The target is the addiction module toxin RelE, from bacteria.

Target sequence: MGRSNQKHNDAGKSLKEWNRIVKQAVWSLPQDILQDFPRAKILNGERARFTIKGNSYRLVAKINFRDQVVEVRVVGTHAEYDRIDALTI

Starting nanobody (VHH), numbered sequentially along the chain: EVQLVESGGGLVQPGGSLTLSCAASGFIFGIDYMAWYRQAPGKKRELVAGITDGGRTNYMDSVKGRFTISRDNAKNSVYLQMNSLRAEDTAVYYCATGSMGPNGKIISIFGLWGQGTLVTVSS

The two are predicted to dock like this:
């Protein structure tokens, strides 16, 4: 279900950098995400899509702002992302 | 390179108990936080319980008092003791790892990496 670096080994460095930024971030509202990731897309009140390794991969996260928990739902190539429902994955 | 190996699932009667275990290796995002998720047929994945490397725990409301999460930091392993099992606990259970920010809050939880372990609660 969840994407792993097993299938996308070339994304590993970029995913580590994404994780580093997210760990340090303070997000109270969805719009706060854009301060750290200006190219991210806010999908709804709890989900955002990020680009990884330039435009090669997309990462969808679900964010619980009250509990400060960021849950990675999927990491995939652009083509794989086009085949999923980012609001429900 | 990341492997999460879940075990301990099975068939159990309502009111019964099971212990799930998960060993983690090959970390990209770290293991400051380890967690159990579950997914029942036709339902979304949900966080069941989590534990930090310092031992702080969190639980979803419906399992509080029935489930206990623990970890062995030397083995990079996380466990879920499930007591007083109910039919609604039937699901595939997955472990997950994540990282924690400098203020001790959970900033990142990475998705399911393994095949999971099936828990079936039926009479």
């Amino acid at each position: 279900m969840g994407r792993s670096n097993q299938k996308h080994n070339d994304a590993g460095k970029s995913l580590k950098e994404w994780n580093r930024i997210v760990k340090q971030a303070v997000w109270s509202l969805p719009q706060d995400i854009l301060q750290d990731f200006p190219r991210a897309k806010i999908l709804n009140g709890e989900r955002a899509r990020f680009t990884i390794k330039g435009n090669s991969y997309r990462l969808v996260a679900k964010i619980n702002f009250r509990d400060q928990v960021v849950e990675v739902r999927v990491v995939g190539t652009h083509a794989e992302y086009d085949r999923i429902d980012a609001l429900t994955i | 390179e990341v492997q999460l190996v879940e075990s301990g699932g099975g068939l159990v009667q309502p009111g019964g108990s099971l212990t799930l275990s998960c060993a983690a290796s090959g970390f990209i995002f770290g293991i400051d936080y380890m967690a159990w998720y579950r997914q029942a047929p036709g339902k979304k994945r949900e966080l069941v319980a989590g534990i930090t490397d310092g031992g702080r725990t969190n639980y979803m409301d419906s399992v509080k008092g029935r489930f206990t999460i623990s970890r062995d930091n030397a083995k990079n392993s996380v466990y879920l003791q499930m007591n007083s099992l109910r039919a609604e606990d039937t699901a595939v259970y997955y472990c997950a790892t994540g990282s924690m920010g400098p203020n001790g809050k959970i900033i990142s939880i990475f998705g399911l990496w393994g095949q999971g372990t099936l828990v079936t609660v039926s009479s």

All structures and effects on binding are computed estimates, and none has been tested by experiment.

## Trial 1: Position 108

The edit is Ser108 to Val in the binder's CDR3, where serine grazes target Val70. Predicted affinity rises, and this design becomes the reference. Valine lightly touches target Val70 and Val72, so a nonpolar side chain that favors extended backbone probably suits this target strand.

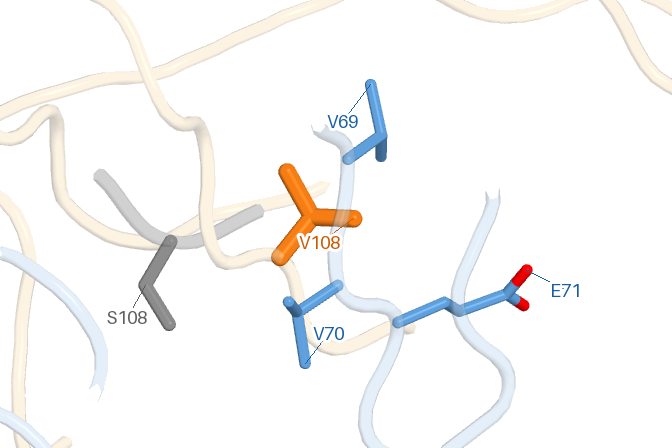
Ser108 to Val, old binder overlaid on the new pose, with the old side chain gray, the new orange, and target Val69, Val70 and Glu71 blue. Only one of the repeated predictions is pictured each time, with dashes for its possible hydrogen bonds; the text follows the consensus of the predictions, so the two can differ.

## Trial 2: Positions 105 and 111

Binder Lys105 to Arg comes with Gly111 to Asp. The lysine brushes target Val26 and Gln68, while the glycine has no stable contact. Predicted affinity falls, and both edits are dropped. The binder shifts, with Arg105 against target Gln68 and Asp111 against target Val72, contacts that do not explain the loss.

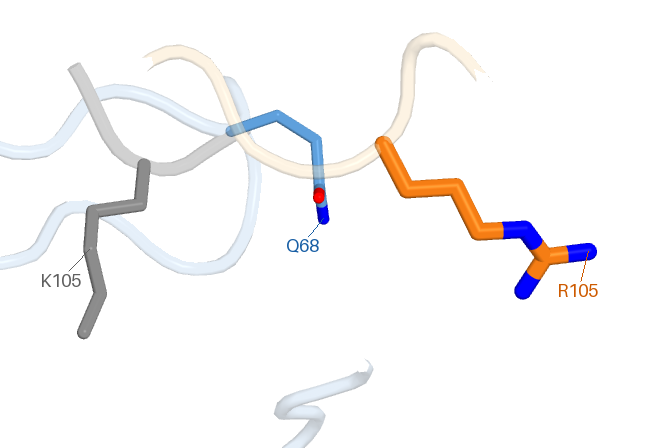
Lys105 to Arg beside target Gln68, with the old binder overlaid on the new pose.

## Trial 3: Histidine at 107

Ile107 to His replaces a binder residue in light contact with target Val70. The result is a poorer predicted binder, so the reference stands. In a shifted pose, His107 forms a backbone hydrogen bond with target Val70, and binder Ile109 meets target Val69. Despite these gains, a polar ring may fit poorly beside the target's valines.

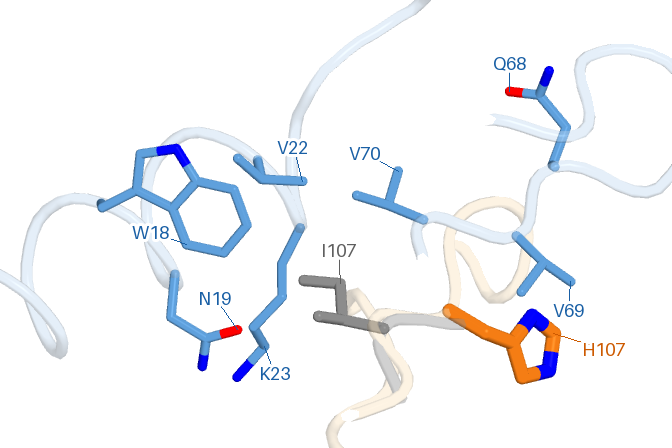
Ile107 to His among target Trp18, Val22, Lys23 and Val70.

## Trial 4: Position 99

Ser99 to Val changes a CDR3 residue that hydrogen-bonds to target Asn19. The edit is predicted to be harmful and is discarded. The binder can no longer be placed reliably, plausibly because valine has no hydroxyl to offer the asparagine.

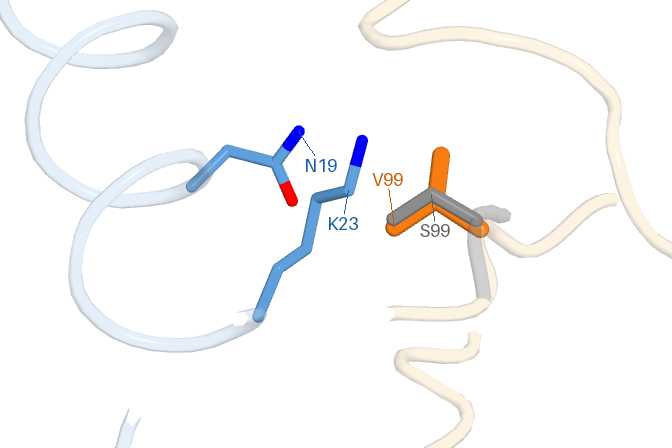
Ser99 to Val near target Asn19 and Lys23.

## Trial 5: Positions 106 and 111

Binder Ile106 to Ser is paired with Gly111 to Asp. The isoleucine skims target Gln68 and Val70, and the glycine has no lasting partner. Predicted affinity is lower, and neither edit is kept. The pose is uncertain, leaving either the lost nonpolar bulk or the added charge as a possible cause.

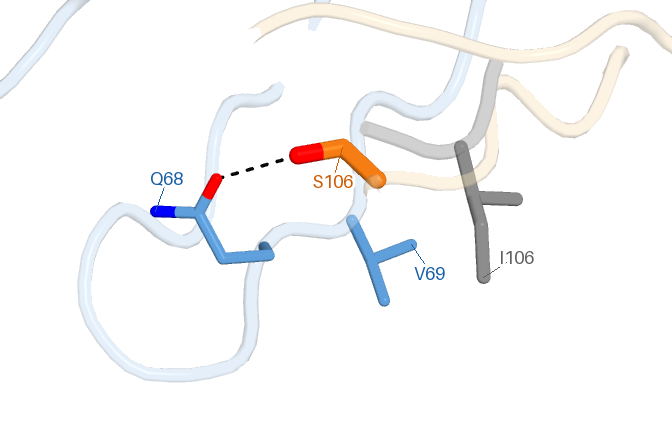
Ile106 to Ser beside target Gln68 and Val69.

## Trial 6: Glutamate at 107

Ile107 to Glu puts a charge where the binder grazes target Val70. Predicted affinity falls sharply, and isoleucine stays. No dependable pose emerges. A likely reason is the cost of stripping water from a carboxylate near nonpolar target residues.

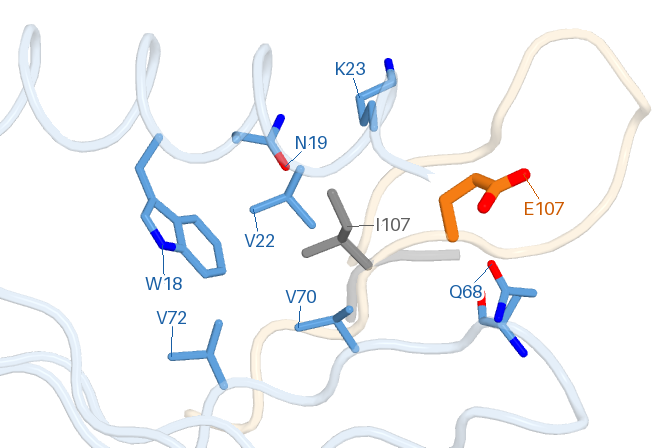
Ile107 to Glu among target Trp18, Val22, Val70 and Val72.

## Trial 7: Positions 107 and 110

Ile107 to Pro and Phe110 to Leu alter binder residues that lightly touch target Val70 and Val72, respectively. The pair is predicted to be very harmful and is dropped. The model cannot settle on a placement. Proline removes a backbone hydrogen-bond donor and leucine removes an aromatic ring, and either could matter.

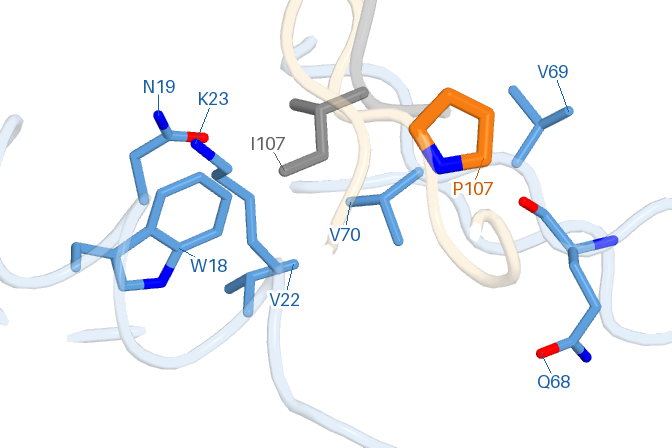
Ile107 to Pro near target Trp18, Val22 and Val70.

## Trial 8: Methionine at 107

Binder Ile107 to Met keeps a nonpolar residue at the glancing contact with target Val70. The modelled interface deteriorates, so the reference is unchanged. The binder moves, and Met107 makes backbone hydrogen bonds with target Gln68 and Val70. These do not explain the decline, though the position may prefer isoleucine's compact, branched shape.

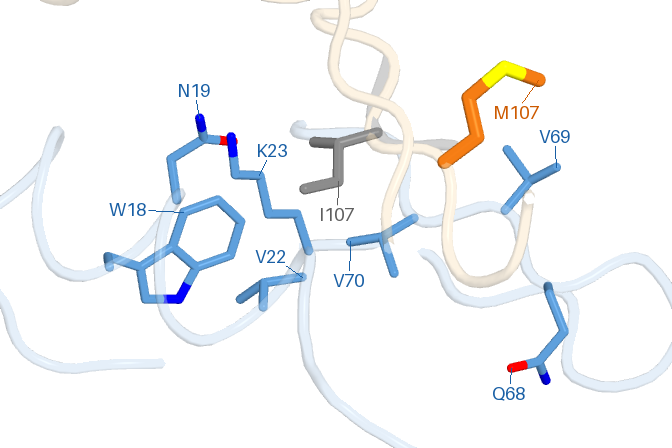
Ile107 to Met with target Trp18, Val22, Gln68 and Val70.

## Trial 9: Positions 102 and 108

Binder Pro102 to Ser accompanies Val108 to Ile. The proline brushes target Lys23 and Gln24, and the valine brushes target Val70 and Val72. Predicted affinity is much higher, and both edits enter the reference.

In a new pose, Ser102 has no steady contact, while Ile108 forms backbone hydrogen bonds with target Val70 and Val72 and rests against Glu71. Binder Val2, Ile106 and Ile107 gain packing against target Gln6, Val69 and Val70, respectively. CDR3 appears to pair with the target strand. Removing proline may free the loop and isoleucine may pack better, but this trial cannot separate the two.

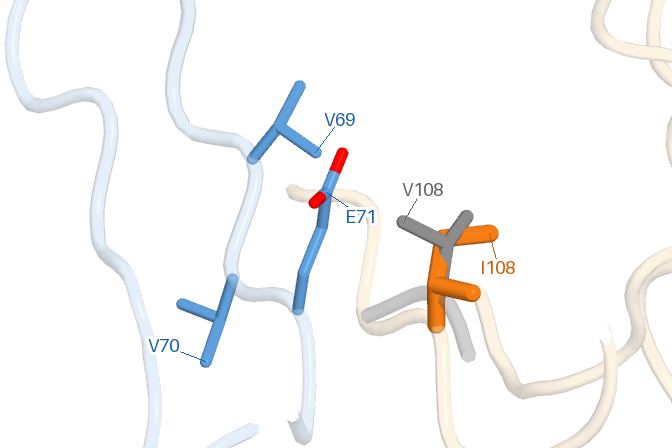
Val108 to Ile alongside target Val69, Val70 and Glu71.

## Trial 10: Positions 32 and 101

The binder edits are Asp32 to Gly in CDR1 and Gly101 to Glu in CDR3. The aspartate forms a salt bridge with target Lys23, which Gly101 just reaches. This is a far poorer predicted binder and is set aside. Its placement is unreliable, suggesting that the new glutamate does not substitute for the lost bridge, or itself disturbs the loop.

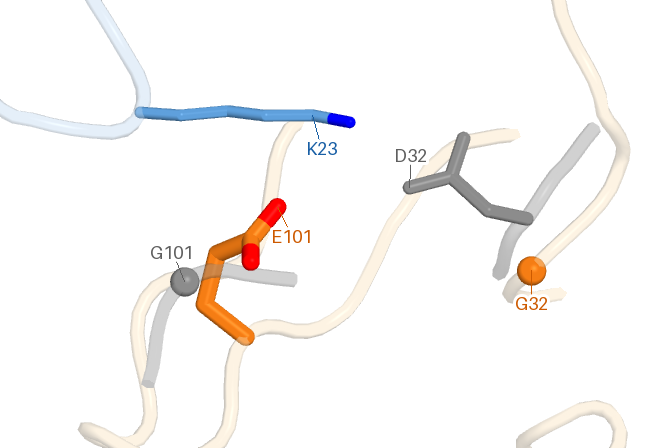
Asp32 to Gly and Gly101 to Glu around target Lys23.

## Trial 11: Positions 105 and 107

Binder Lys105 to Leu joins Ile107 to Thr. The lysine hydrogen-bonds to the backbone of target Val22 and Ala25 and lies against Val22 and Gln68. The isoleucine nestles among target Trp18, Val22, Lys23 and Val70. The pair is predicted to be harmless but offers no clear gain, so the reference stays.

Leu105 contacts target Gln68 and Val70, and Thr107 retains target Trp18 and Val70. Binder Ser102 gains hydrogen bonding to the backbone of target Lys23, and binder Asn103 meets target Val26. These gains may offset the losses, and threonine may be tolerated because it shares isoleucine's beta branching.

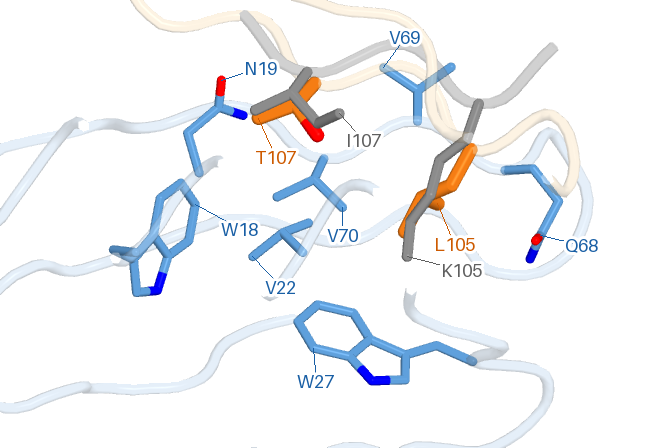
Lys105 to Leu and Ile107 to Thr near target Trp18, Val22, Gln68 and Val70.

## Trial 12: Position 106

Binder Ile106 to Ser now comes alone. The isoleucine makes backbone hydrogen bonds with target Gln68 and Val70 and leans on Val69. Predicted affinity falls, and the edit is dropped. The pose changes, and Ser106 contacts target Gln68 without those bonds. Binder Ser102 and Ile107 gain backbone bonds, but Tyr37 loses its hydrogen bond to target Glu71, and binder Lys105 loses those to target Val22 and Ala25. The isoleucine side chain probably helps keep the strands aligned.

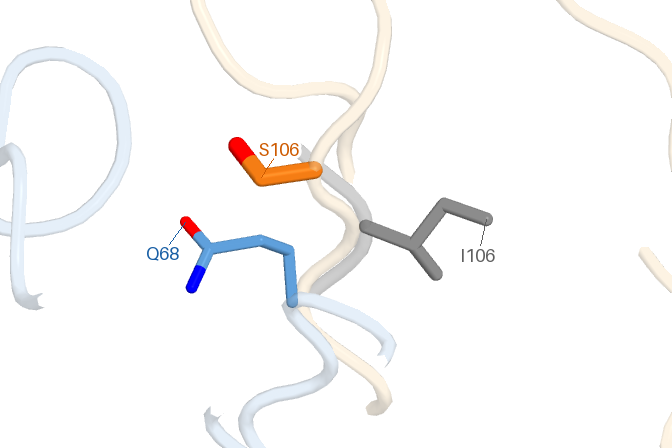
Ile106 to Ser beside target Gln68, with the old binder superposed on the new pose.

## Trial 13: Positions 106 and 109

Binder Ile106 to Leu is combined with Ile109 to Thr. Ile106 pairs with target Gln68 and Val70 and touches Val69, while binder Ile109 has a backbone hydrogen bond to target Asn5 and contacts Asn19. The modelled interface deteriorates, and neither edit carries forward. Leu106 keeps the same contacts, and binder Lys105 gains target Val70. Thr109 keeps its bond but trades target Asn19 for Val72. Reduced nonpolar bulk at 109 or lost beta branching at 106 could be responsible.

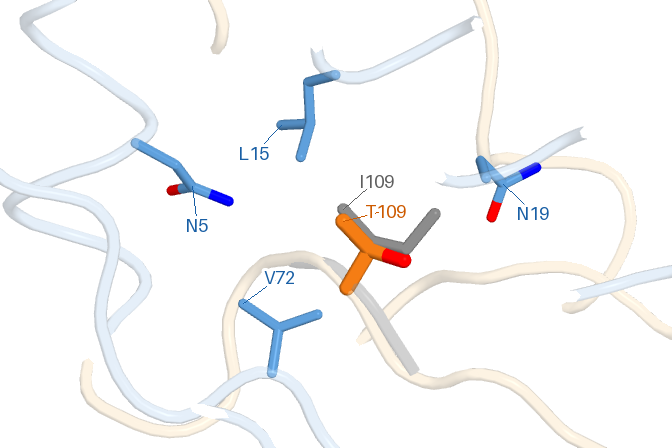
Ile109 to Thr among target Asn5, Leu15, Asn19 and Val72.

## Trial 14: Methionine at 108

Ile108 to Met changes the binder residue that bonds to the backbone of target Val70 and Val72 and lies against Glu71. Predicted affinity is far lower, so isoleucine remains. No trustworthy pose is found. Flexible methionine may support strand pairing less well than a beta-branched residue.

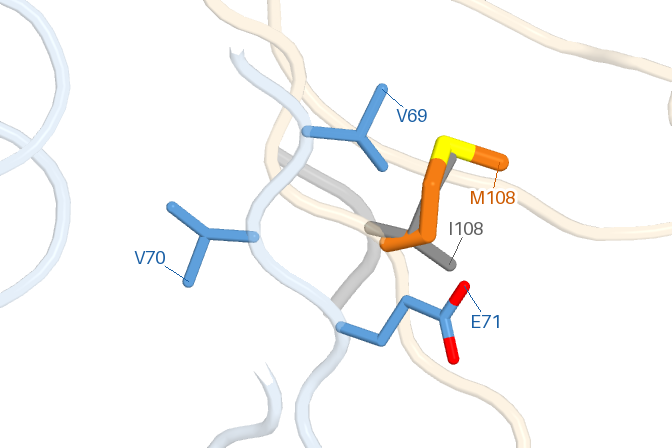
Ile108 to Met beside target Val69, Val70 and Glu71.

## Trial 15: Positions 108 and 110

Binder Ile108 to Val comes with Phe110 to Ser. The isoleucine runs along target Val70 to Val72, and the phenylalanine covers target Asn5 and Leu15. The modelled interface deteriorates greatly, and the reference holds. In a shifted pose, Val108 keeps the backbone bonds but loses target Glu71, and Ser110 hydrogen-bonds to target Val72. Binder Asp32 loses its salt bridge, among other losses. The new bonds apparently cannot replace the missing packing, though neither edit can be singled out.

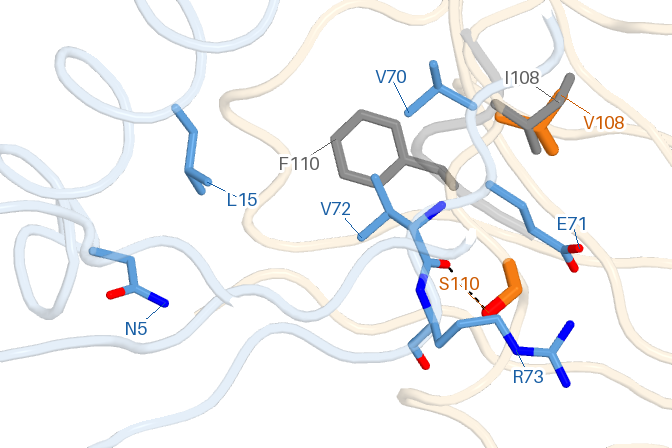
Ile108 to Val and Phe110 to Ser with target Asn5, Leu15, Glu71 and Val72.

## Trial 16: Position 29

Phe29 to His alters a CDR1 ring that sits against Leu15, Lys16 and Asn19 of a target helix. The edit is predicted to be very harmful and is rejected. His29 makes no stable contact, and the binder shifts, losing interactions at its own Val2, Lys105 and Ile107. The larger, more hydrophobic ring probably anchors the whole pose.

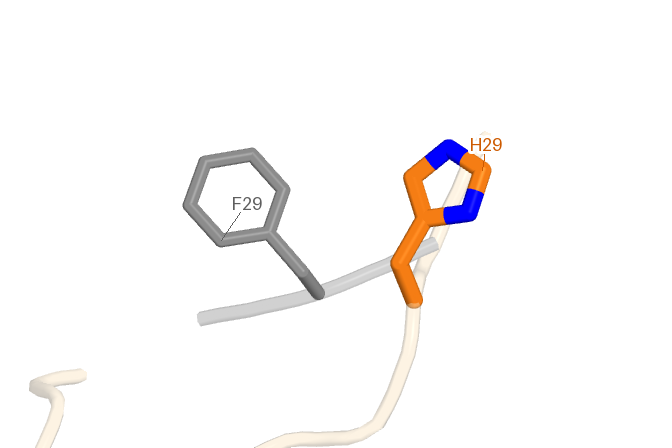
Phe29 to His, old binder overlaid on the new pose, with no target residue near enough to draw.

## Trial 17: Positions 105 and 108

Lys105 to Ala and Ile108 to Ala shorten binder residues that hold target Val22, Ala25 and Gln68, and target Val70 to Val72, respectively. Predicted affinity falls steeply, and both edits are discarded. The pose becomes uncertain. Since Lys105 was replaceable in trial 11, the loss at 108 is the likelier cause, but it is not isolated here.

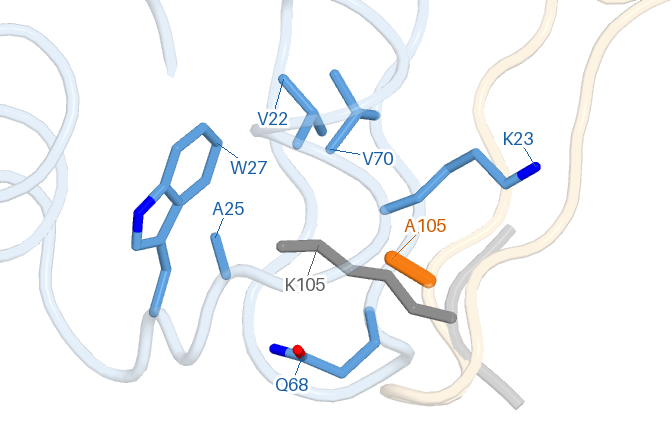
Lys105 to Ala near target Val22, Ala25, Trp27 and Gln68.

## What the predictions favor

The best design comes from trial 9 and differs from the start by Pro102 to Ser and Ser108 to Ile. Its predicted affinity is much higher, and its interface is modelled with confidence.

Final sequence: EVQLVESGGGLVQPGGSLTLSCAASGFIFGIDYMAWYRQAPGKKRELVAGITDGGRTNYMDSVKGRFTISRDNAKNSVYLQMNSLRAEDTAVYYCATGSMGSNGKIIIIFGLWGQGTLVTVSS

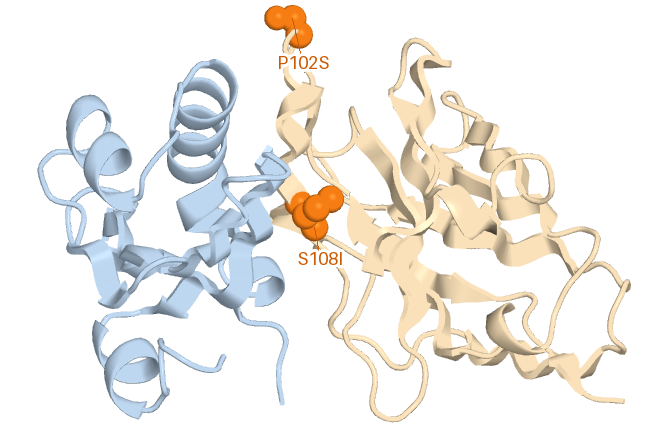
The final complex, with the target pale blue, the binder pale orange, and side chains changed from the start as orange spheres.

The predictions favor a CDR3 that pairs its backbone with target Gln68 to Val72, with isoleucine at binder positions 106 to 109. Positions 106 and 108 supply the pairing, while 107 reaches target Trp18 and Val22. Binder Phe29, and probably Phe110, should remain large and hydrophobic beside target Leu15. The favored polar contacts join binder Ser99 to target Asn19 and binder Asp32 to target Lys23. Framework Tyr37 and Arg45 also engage target Glu71, but were not varied.

The predictions disfavor Glu, His or Met at binder position 107, Met at 108, Ser at 106, Val at 99 and His at 29, while tolerating Leu105 together with Thr107. Extra backbone hydrogen bonds alone do not signal higher predicted affinity, as several poorer designs gain them while giving up branched or aromatic side chains.